# Substitutions in an antibody Fv against a UPF0033 domain protein

The starting design was an antibody Fv modelled against a UPF0033 domain-containing protein from Nitrosomonadales, with its heavy-chain CDR-H2 lying along a target strand. All the structures and outcomes below came from computational prediction, and none was measured.

Target sequence: MEIMYQAQLNLGDVDSPVPMIRTKETLDLLSVSDVLRVTVARESAVQNIKTLVSNNPFELLSLSKEDNQYVLLIKKL

Starting design: VH: EVQLVESGGGLVQPGGSLRLSCAASGYTISDYVSNWVRQAPGKGLEWVGMIKLSFGLLRYNQKFKDRFTISVDKSKNTLYLQMNSLRAEDTAVYYCARSKFPTLTAIFAYWGQGTLVTVSS VL: DIQMTQSPSSLSASVGDRVTITCRASKTVNNKVAWYQQKPGKAPKLLIYSASSLQSGVPSRFSGSGSGTDFTLTISSLQPEDFATYYCQQYNSSPYTFGQGTKVEIK

Folding the sequences together gives this model.
Amino acid sequence: MEIMYQAQLNLGDVDSPVPMIRTKETLDLLSVSDVLRVTVARESAVQNIKTLVSNNPFELLSLSKEDNQYVLLIKKL
Amino acid sequence: EVQLVESGGGLVQPGGSLRLSCAASGYTISDYVSNWVRQAPGKGLEWVGMIKLSFGLLRYNQKFKDRFTISVDKSKNTLYLQMNSLRAEDTAVYYCARSKFPTLTAIFAYWGQGTLVTVSS
Amino acid sequence: DIQMTQSPSSLSASVGDRVTITCRASKTVNNKVAWYQQKPGKAPKLLIYSASSLQSGVPSRFSGSGSGTDFTLTISSLQPEDFATYYCQQYNSSPYTFGQGTKVEIK
Repeated sequence: MEIMYQAQLNLGDVDSPVPMIRTKETLDLLSVSDVLRVTVARESAVQNIKTLVSNNPFELLSLSKEDNQYVLLIKKL
Repeated sequence: EVQLVESGGGLVQPGGSLRLSCAASGYTISDYVSNWVRQAPGKGLEWVGMIKLSFGLLRYNQKFKDRFTISVDKSKNTLYLQMNSLRAEDTAVYYCARSKFPTLTAIFAYWGQGTLVTVSS
Repeated sequence: DIQMTQSPSSLSASVGDRVTITCRASKTVNNKVAWYQQKPGKAPKLLIYSASSLQSGVPSRFSGSGSGTDFTLTISSLQPEDFATYYCQQYNSSPYTFGQGTKVEIK
């Protein structure tokens, strides 16, 4: 199950609410069925992005932790 | 004052690789969306992909995702396109283009002169 | 992918003529359309964005209209320097796509 993605958003350790804002802005410009790969350093950013996903026509496909970063794959619906 | 200058084009055999450069002046490259757009001889324009470094965003036309890589060297104010596994259909003039606004909107207001890539045996 | 279909593929007109080029999107692109002029051996030049907004430094004889799926570029009084190929482009959604081009020749 290798999930292909069409965009990457590498946010690192930026402060709230920037990760959520940039994630939303990016997803709004993607096509339906596109997948966005987001990396963030903080669990608080993960929680904010999960809330964003649940409140919008987006779907969280996976959440993992790699090299001290959280990786989210999010599909635009 | 905004200027974009592509370089690195040339003749390459199928299966080969080539790295294109786009030197930007008159602005800080990481603050705007930088795009690659190509045009095969006698054909129309095709968007390859984009980067906005300060935003952390990188996007590709999916047809190129596996073979082409876009990057920026902030210290050199330079955009790159790394092209691998080149095919004859990749023969084109490659342009770099900058967005009109510092937003994500893909209005291509500034263009370089282009650099020709020819993929031929 | 959203296809942008231009019509006509080419046209010939006299200096002073009104020229209209159309562009149809396969899905709605709202107002997210730009028009470009390209002369032989040169990079494209932005003319119109947001369907109808004139780019700075572009002569007022150029205008754009439309929304949704149907868009037009109009040259109200064709000049000799307007010999070029014209492209529409949508930036509503990825991948950003261009029309196939319309070549305008001056008689």

Residues are numbered sequentially along each chain, without an antibody numbering scheme. Antibody residues are labelled heavy or light.

Heavy G56, L58 and Y60 made backbone-to-backbone hydrogen bonds with target N10, Q8 and Q6, much as neighbouring strands do in a sheet. Heavy F55 and CDR-H3 residue L104 reached the target helix carrying R22, E25 and L29, while light S93 and S94 in CDR-L3 met target S31 in the following loop. Each candidate was compared with the parent sequence, meaning the best design up to that point.

## Heavy R59E

Heavy R59 in CDR-H2 rested against A7 in the target strand, and the first candidate reversed its charge. In the prediction, R59E appeared to compromise binding, and the parent sequence was kept.

The candidate could not be placed reliably, so its contacts are unknown. A carboxylate may be unwelcome near the hydrophobic target residues A7, L29 and L30 and the acidic D34.

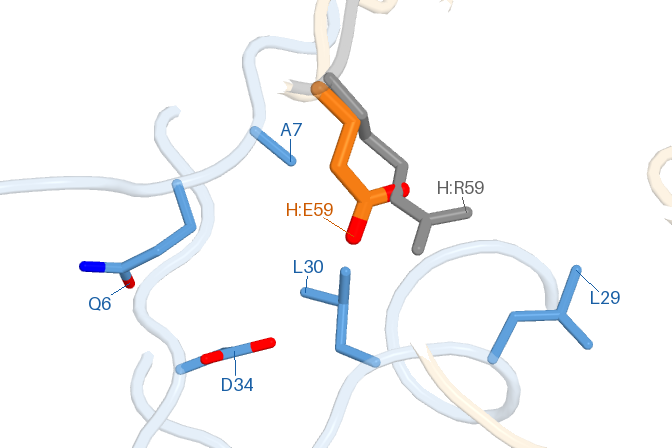
Heavy R59E laid onto the parent's pose near target A7, L29, L30 and D34, with the old side chain gray, the new one orange and target residues blue. Each close-up shows one of several predicted models, with close polar atoms joined by dashes; some don't hold up in repeat predictions, and the text doesn't count them.

## Heavy S54P

Heavy S54, also in CDR-H2, hydrogen-bonded to target R22 through its backbone. What S54P produced was much weaker predicted binding, and it was dropped.

No dependable pose emerged. Proline restricts backbone angles and has no amide hydrogen, so it may have distorted the turn that presents the next few residues to the target.

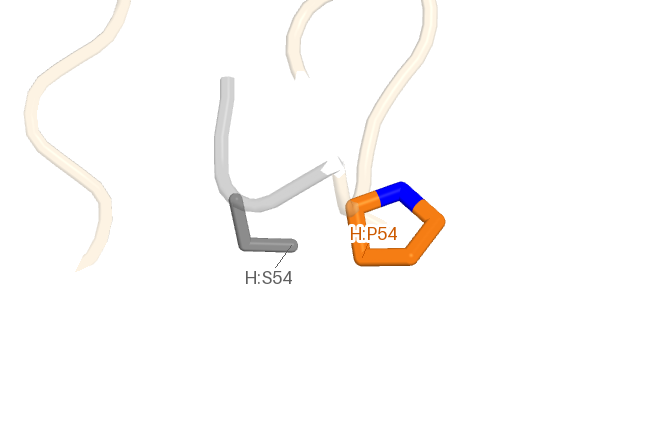
Heavy S54P, with no target residue near enough to be drawn.

## Heavy R59Y

Consider R59Y, which put an aromatic ring in place of the heavy-chain arginine lying against target A7. It improved predicted binding greatly, and this candidate became the parent sequence.

Heavy Y59 kept the contact with A7, extended across target Q6, L29 and L30, and hydrogen-bonded to D34. Tyrosine probably suited this patch because its ring could cover nonpolar surface while its hydroxyl served the carboxylate at the edge. Neither arginine nor glutamate offers that combination.

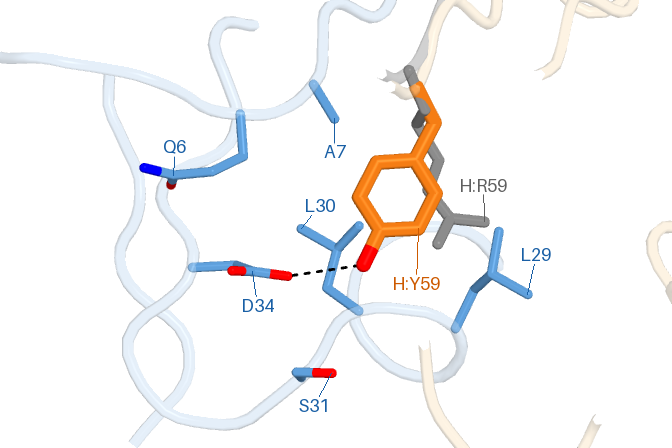
Heavy R59Y among target Q6, A7, L29, L30, S31 and D34.

## Heavy Y59P

The next candidate placed proline at heavy 59, where tyrosine touched target Q6, A7, L29, L30 and D34. For Y59P, predicted binding was far lower, so the tyrosine stayed.

The model found no trustworthy arrangement for this complex. Proline lacks both the reach and the hydroxyl of tyrosine, and it may also have bent the stretch of backbone that paired with the target strand.

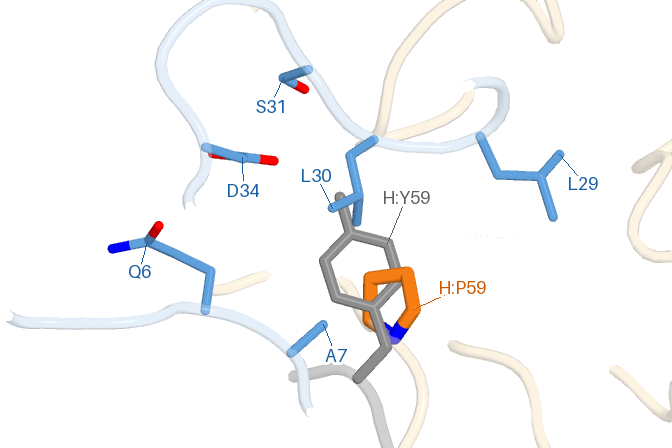
Heavy Y59P with target Q6, A7, L29, L30, S31 and D34.

## Heavy F55W

Heavy F55 lay against target L9, R22 and E25, between strand and helix, and its backbone hydrogen-bonded to R22. When F55W was introduced, the model showed tighter binding, and the substitution was carried forward.

Heavy W55 touched the same residues, but its backbone now paired with target N10. Heavy L104 gained contact with target T26, light Y96 reached L29, and heavy Q62 bonded to the backbone of Q6. Heavy S54 and Y60 lost their backbone hydrogen bonds, and heavy K65 left target Y5. The broader indole may have filled the space between strand and helix better, reseating the Fv slightly.

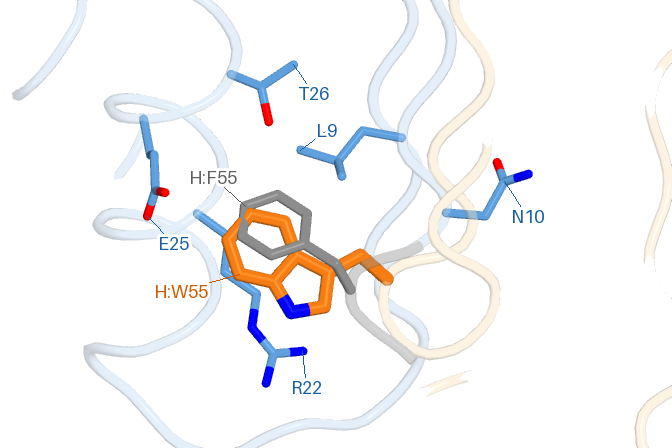
Heavy F55W beside target L9, N10, R22, E25 and T26.

## Heavy W55Y

Tyrosine was then tried in place of heavy W55, which contacted target L9, R22 and E25 and paired with N10. By the model's account, W55Y appeared to weaken binding, and tryptophan was retained.

Heavy Y55 still touched L9 and R22 and made hydrogen bonds to R22 and E25, but the pairing with N10 disappeared. The surrounding contacts reverted to those seen with phenylalanine. The added hydrogen bonds apparently could not make up for the larger ring and the seating that came with it.

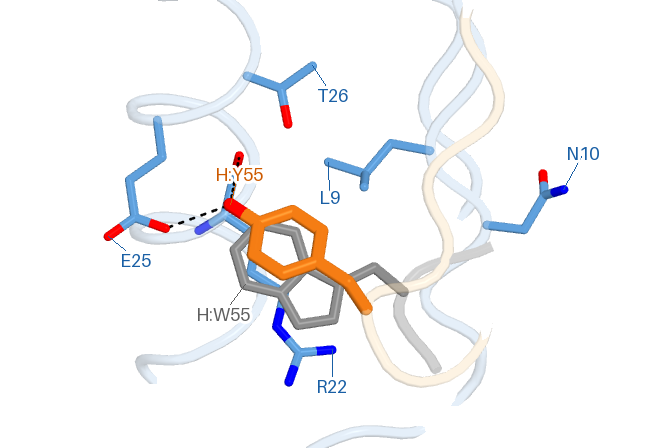
Heavy W55Y beside target L9, N10, R22, E25 and T26.

## Light N92D

Light N92 in CDR-L3 had no consistent contact with the target. What N92D produced was essentially unaltered predicted binding, and the parent sequence stood.

The aspartate made no lasting contact either, although neighbouring light S93 gained a hydrogen bond to target S31. The new charge was probably too far from the target to matter.

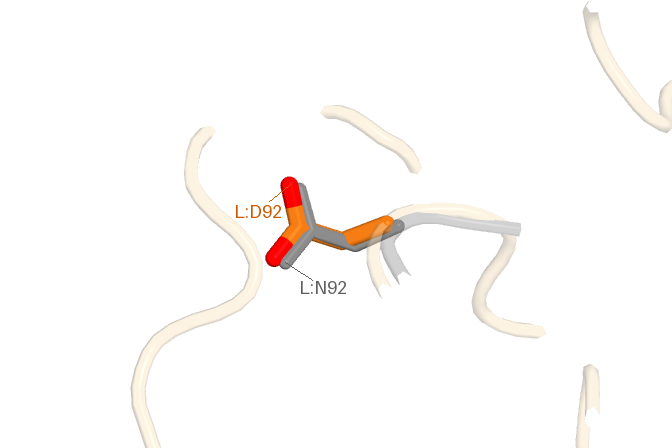
Light N92D, with no target residue within drawing range.

## Light S94A

Next came S94A, which removed the hydroxyl from a light-chain serine whose backbone hydrogen-bonded to target S31. It improved predicted binding and joined the parent sequence.

Light A94 kept that bond and added a backbone-to-backbone one with target L29, while heavy Y59 gained a bond to the backbone of S31. Contacts were lost between heavy W55 and target E25 and between heavy L104 and target T26, as was the bond from heavy Q62 to the Q6 backbone. Because position 94 bonded through its main chain, the hydroxyl was probably dispensable, and a methyl group may have let the loop settle closer to the end of the helix.

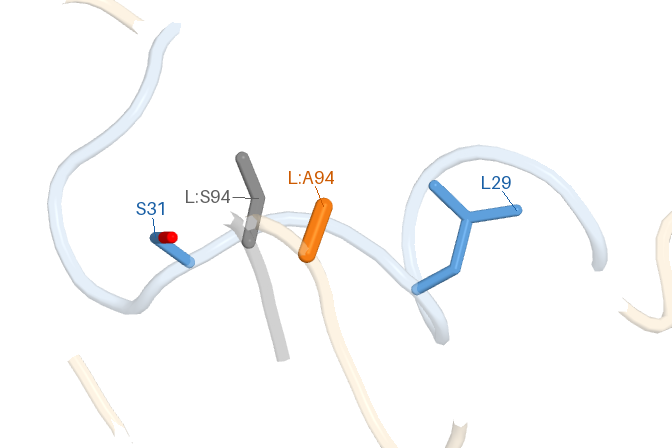
Light S94A next to target L29 and S31.

## Heavy L57V

Heavy L57 in CDR-H2 leaned on L9 in the target strand, and valine shortened it by one carbon. For L57V, computed binding was much lower, so leucine was kept.

Heavy V57 only grazed target Q8, L9 and T26. Heavy W55 also lost L9, although it regained E25 and heavy L104 regained T26. Valine branches close to the backbone and was probably too short to sustain the hydrophobic cluster around L9.

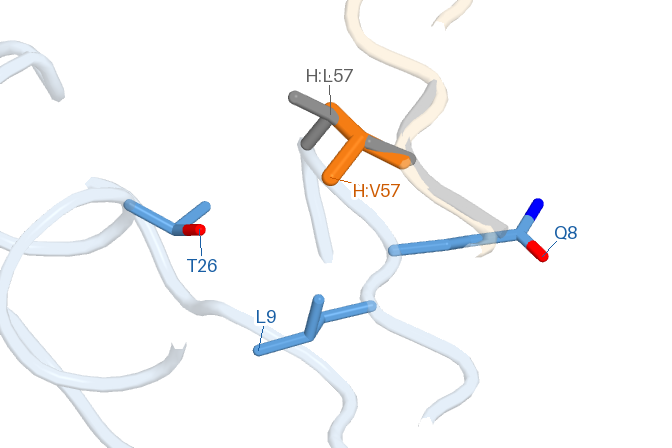
Heavy L57V near target Q8, L9 and T26.

## Heavy W55R

Heavy W55 now rested on target L9 and R22 and paired with N10. With W55R introduced, the prediction showed far looser binding, and the candidate was set aside.

Heavy R55 formed a salt bridge with target E25 but lay against the like-charged R22. The contacts with L9 and N10 vanished, along with the bond from heavy Y59 to the S31 backbone. Charge repulsion and the loss of the aromatic surface likely outweighed the salt bridge.

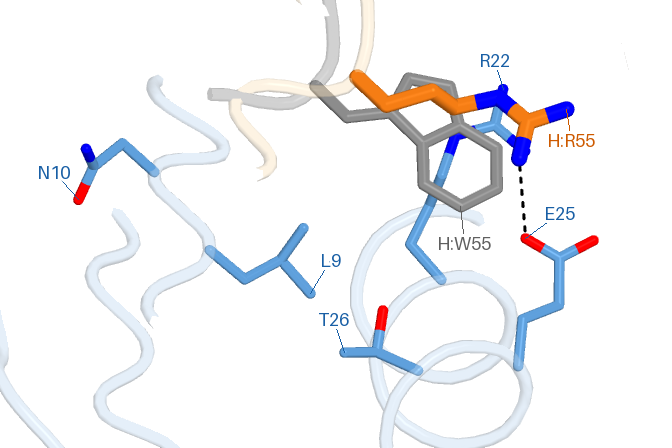
Heavy W55R beside target L9, N10, R22, E25 and T26.

## Heavy S54W

By this stage heavy S54 had no regular contact with the target. In the modelling, S54W appeared to compromise binding severely, and serine remained.

Heavy W54 merely brushed target R22, and heavy Y59 lost its bond to the S31 backbone. These changes hardly explain so large a drop. Taken with the proline result, it suggests that the turn needed a small, unconstrained residue to keep its shape.

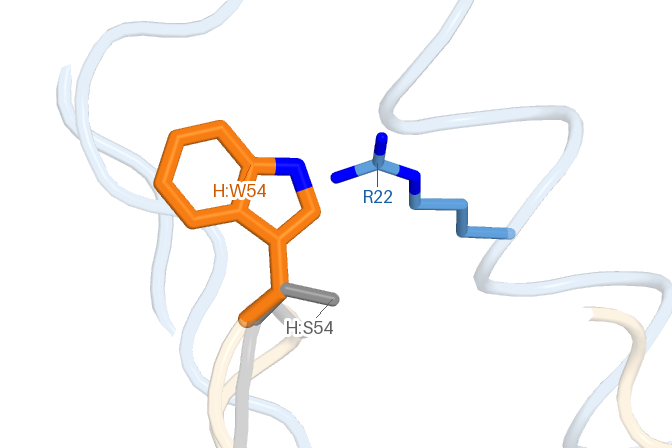
Heavy S54W near target R22.

## Heavy L57W

This candidate put tryptophan in place of heavy L57, the leucine against target L9. What L57W produced was far weaker predicted binding, leaving the parent sequence unchanged.

Heavy W57 touched target A7, L9 and T26, and heavy G56 gained a backbone hydrogen bond to N10. However, heavy M50 and Y59 both lost target L29. The bulky ring may have acted as a wedge, holding the helix away from them.

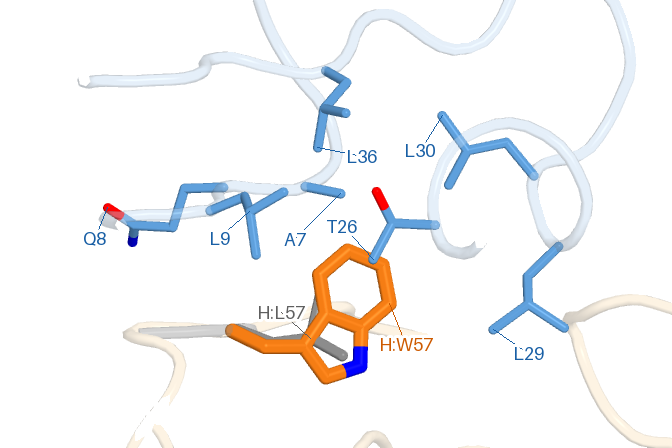
Heavy L57W among target A7, Q8, L9, T26, L29, L30 and L36.

## Heavy L57Y

Consider also L57Y, which offered target L9 a tyrosine in place of the same heavy-chain leucine. It worsened predicted binding greatly and was not adopted.

Heavy Y57 contacted target L9 and T26, and heavy L104 also reached T26. Again heavy M50 and Y59 lost L29, and Y59 gave up its bond to the S31 backbone. With valine apparently too short and both aromatics too bulky, this site seemed to select closely for size and shape.

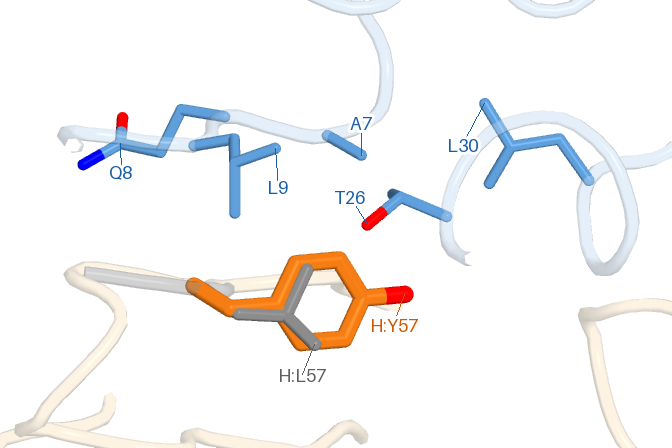
Heavy L57Y among target A7, Q8, L9, T26 and L30.

## Heavy W55F

W55F restored the original phenylalanine at heavy 55, where tryptophan contacted target L9, R22 and N10, this time with light A94 present. For this reversion, predicted binding was far lower, and tryptophan stayed.

Heavy F55 recovered its starting contacts, as did heavy S54 and K65. The pairing of position 55 with N10 was lost, heavy L57 slipped off L9, and heavy Y59 lost its bond to the S31 backbone. This supported the inference that tryptophan helped to position its neighbours.

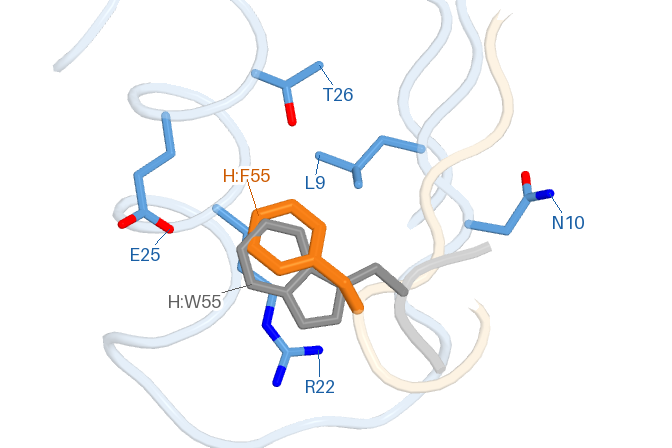
Heavy W55F beside target L9, N10, R22, E25 and T26.

## Light S93G

Light S93 in CDR-L3 now lay against target L29. When S93G removed its side chain, the model showed roughly steady binding, and the parent sequence was kept.

Light G93 made only glancing contact with L29, suggesting that the serine side chain had contributed little.

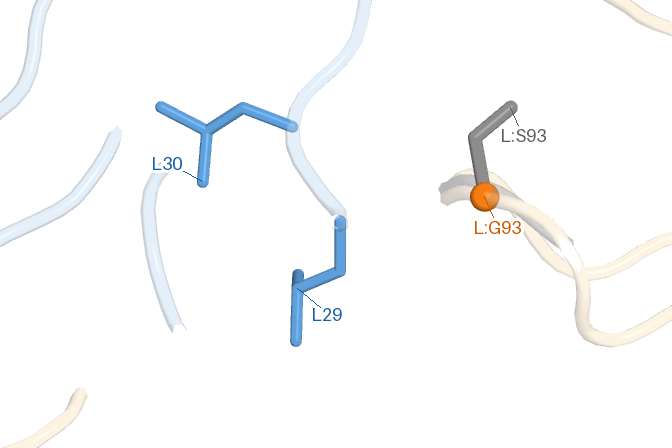
Light S93G near target L29 and L30.

## The final design

The best design combined heavy F55W/R59Y with light S94A. It was predicted to bind far better than the starting design, and its interface was modelled with confidence.

Final design: VH: EVQLVESGGGLVQPGGSLRLSCAASGYTISDYVSNWVRQAPGKGLEWVGMIKLSWGLLYYNQKFKDRFTISVDKSKNTLYLQMNSLRAEDTAVYYCARSKFPTLTAIFAYWGQGTLVTVSS VL: DIQMTQSPSSLSASVGDRVTITCRASKTVNNKVAWYQQKPGKAPKLLIYSASSLQSGVPSRFSGSGSGTDFTLTISSLQPEDFATYYCQQYNSAPYTFGQGTKVEIK

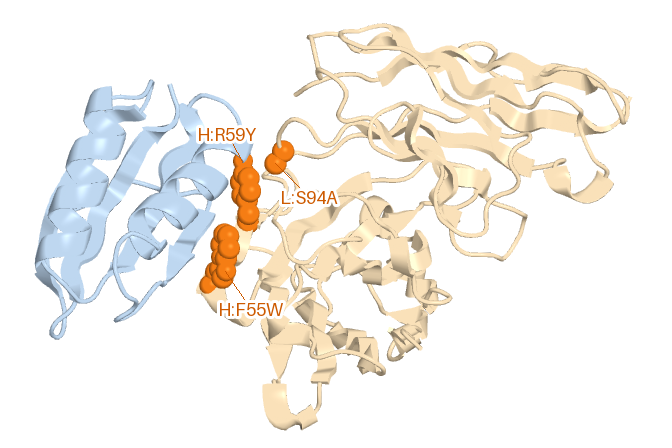
The whole final complex, with the target pale blue, the Fv pale orange and the side chains that differ from the start as orange spheres.

## What this target wants from a binder

The predictions favor a binder that pairs its backbone with the target strand at Q8 and N10, here through heavy W55, G56 and L58, while covering the hydrophobic surface around L9 and L29. CDR-H2 carries most of this interface. Heavy 55 did best with a broad tryptophan ring against target L9 and R22, heavy 57 with a medium-sized leucine against L9, and heavy 59 with a tyrosine spanning A7, L29 and L30 and bonding to S31 and D34.

Heavy M50 and L104 also cover target L29, though neither was varied. In the light chain, the predictions favor alanine at 94, with its backbone bonded to target L29 and S31, while 92 and 93 each tolerated the substitution tried.

They argue against proline at heavy 54 or 59, bulk at 54, smaller rings or arginine at 55, valine or aromatics at 57, and negative charge at 59. An added hydrogen bond or salt bridge did not appear to repay a poorer fit between the target's strand and helix.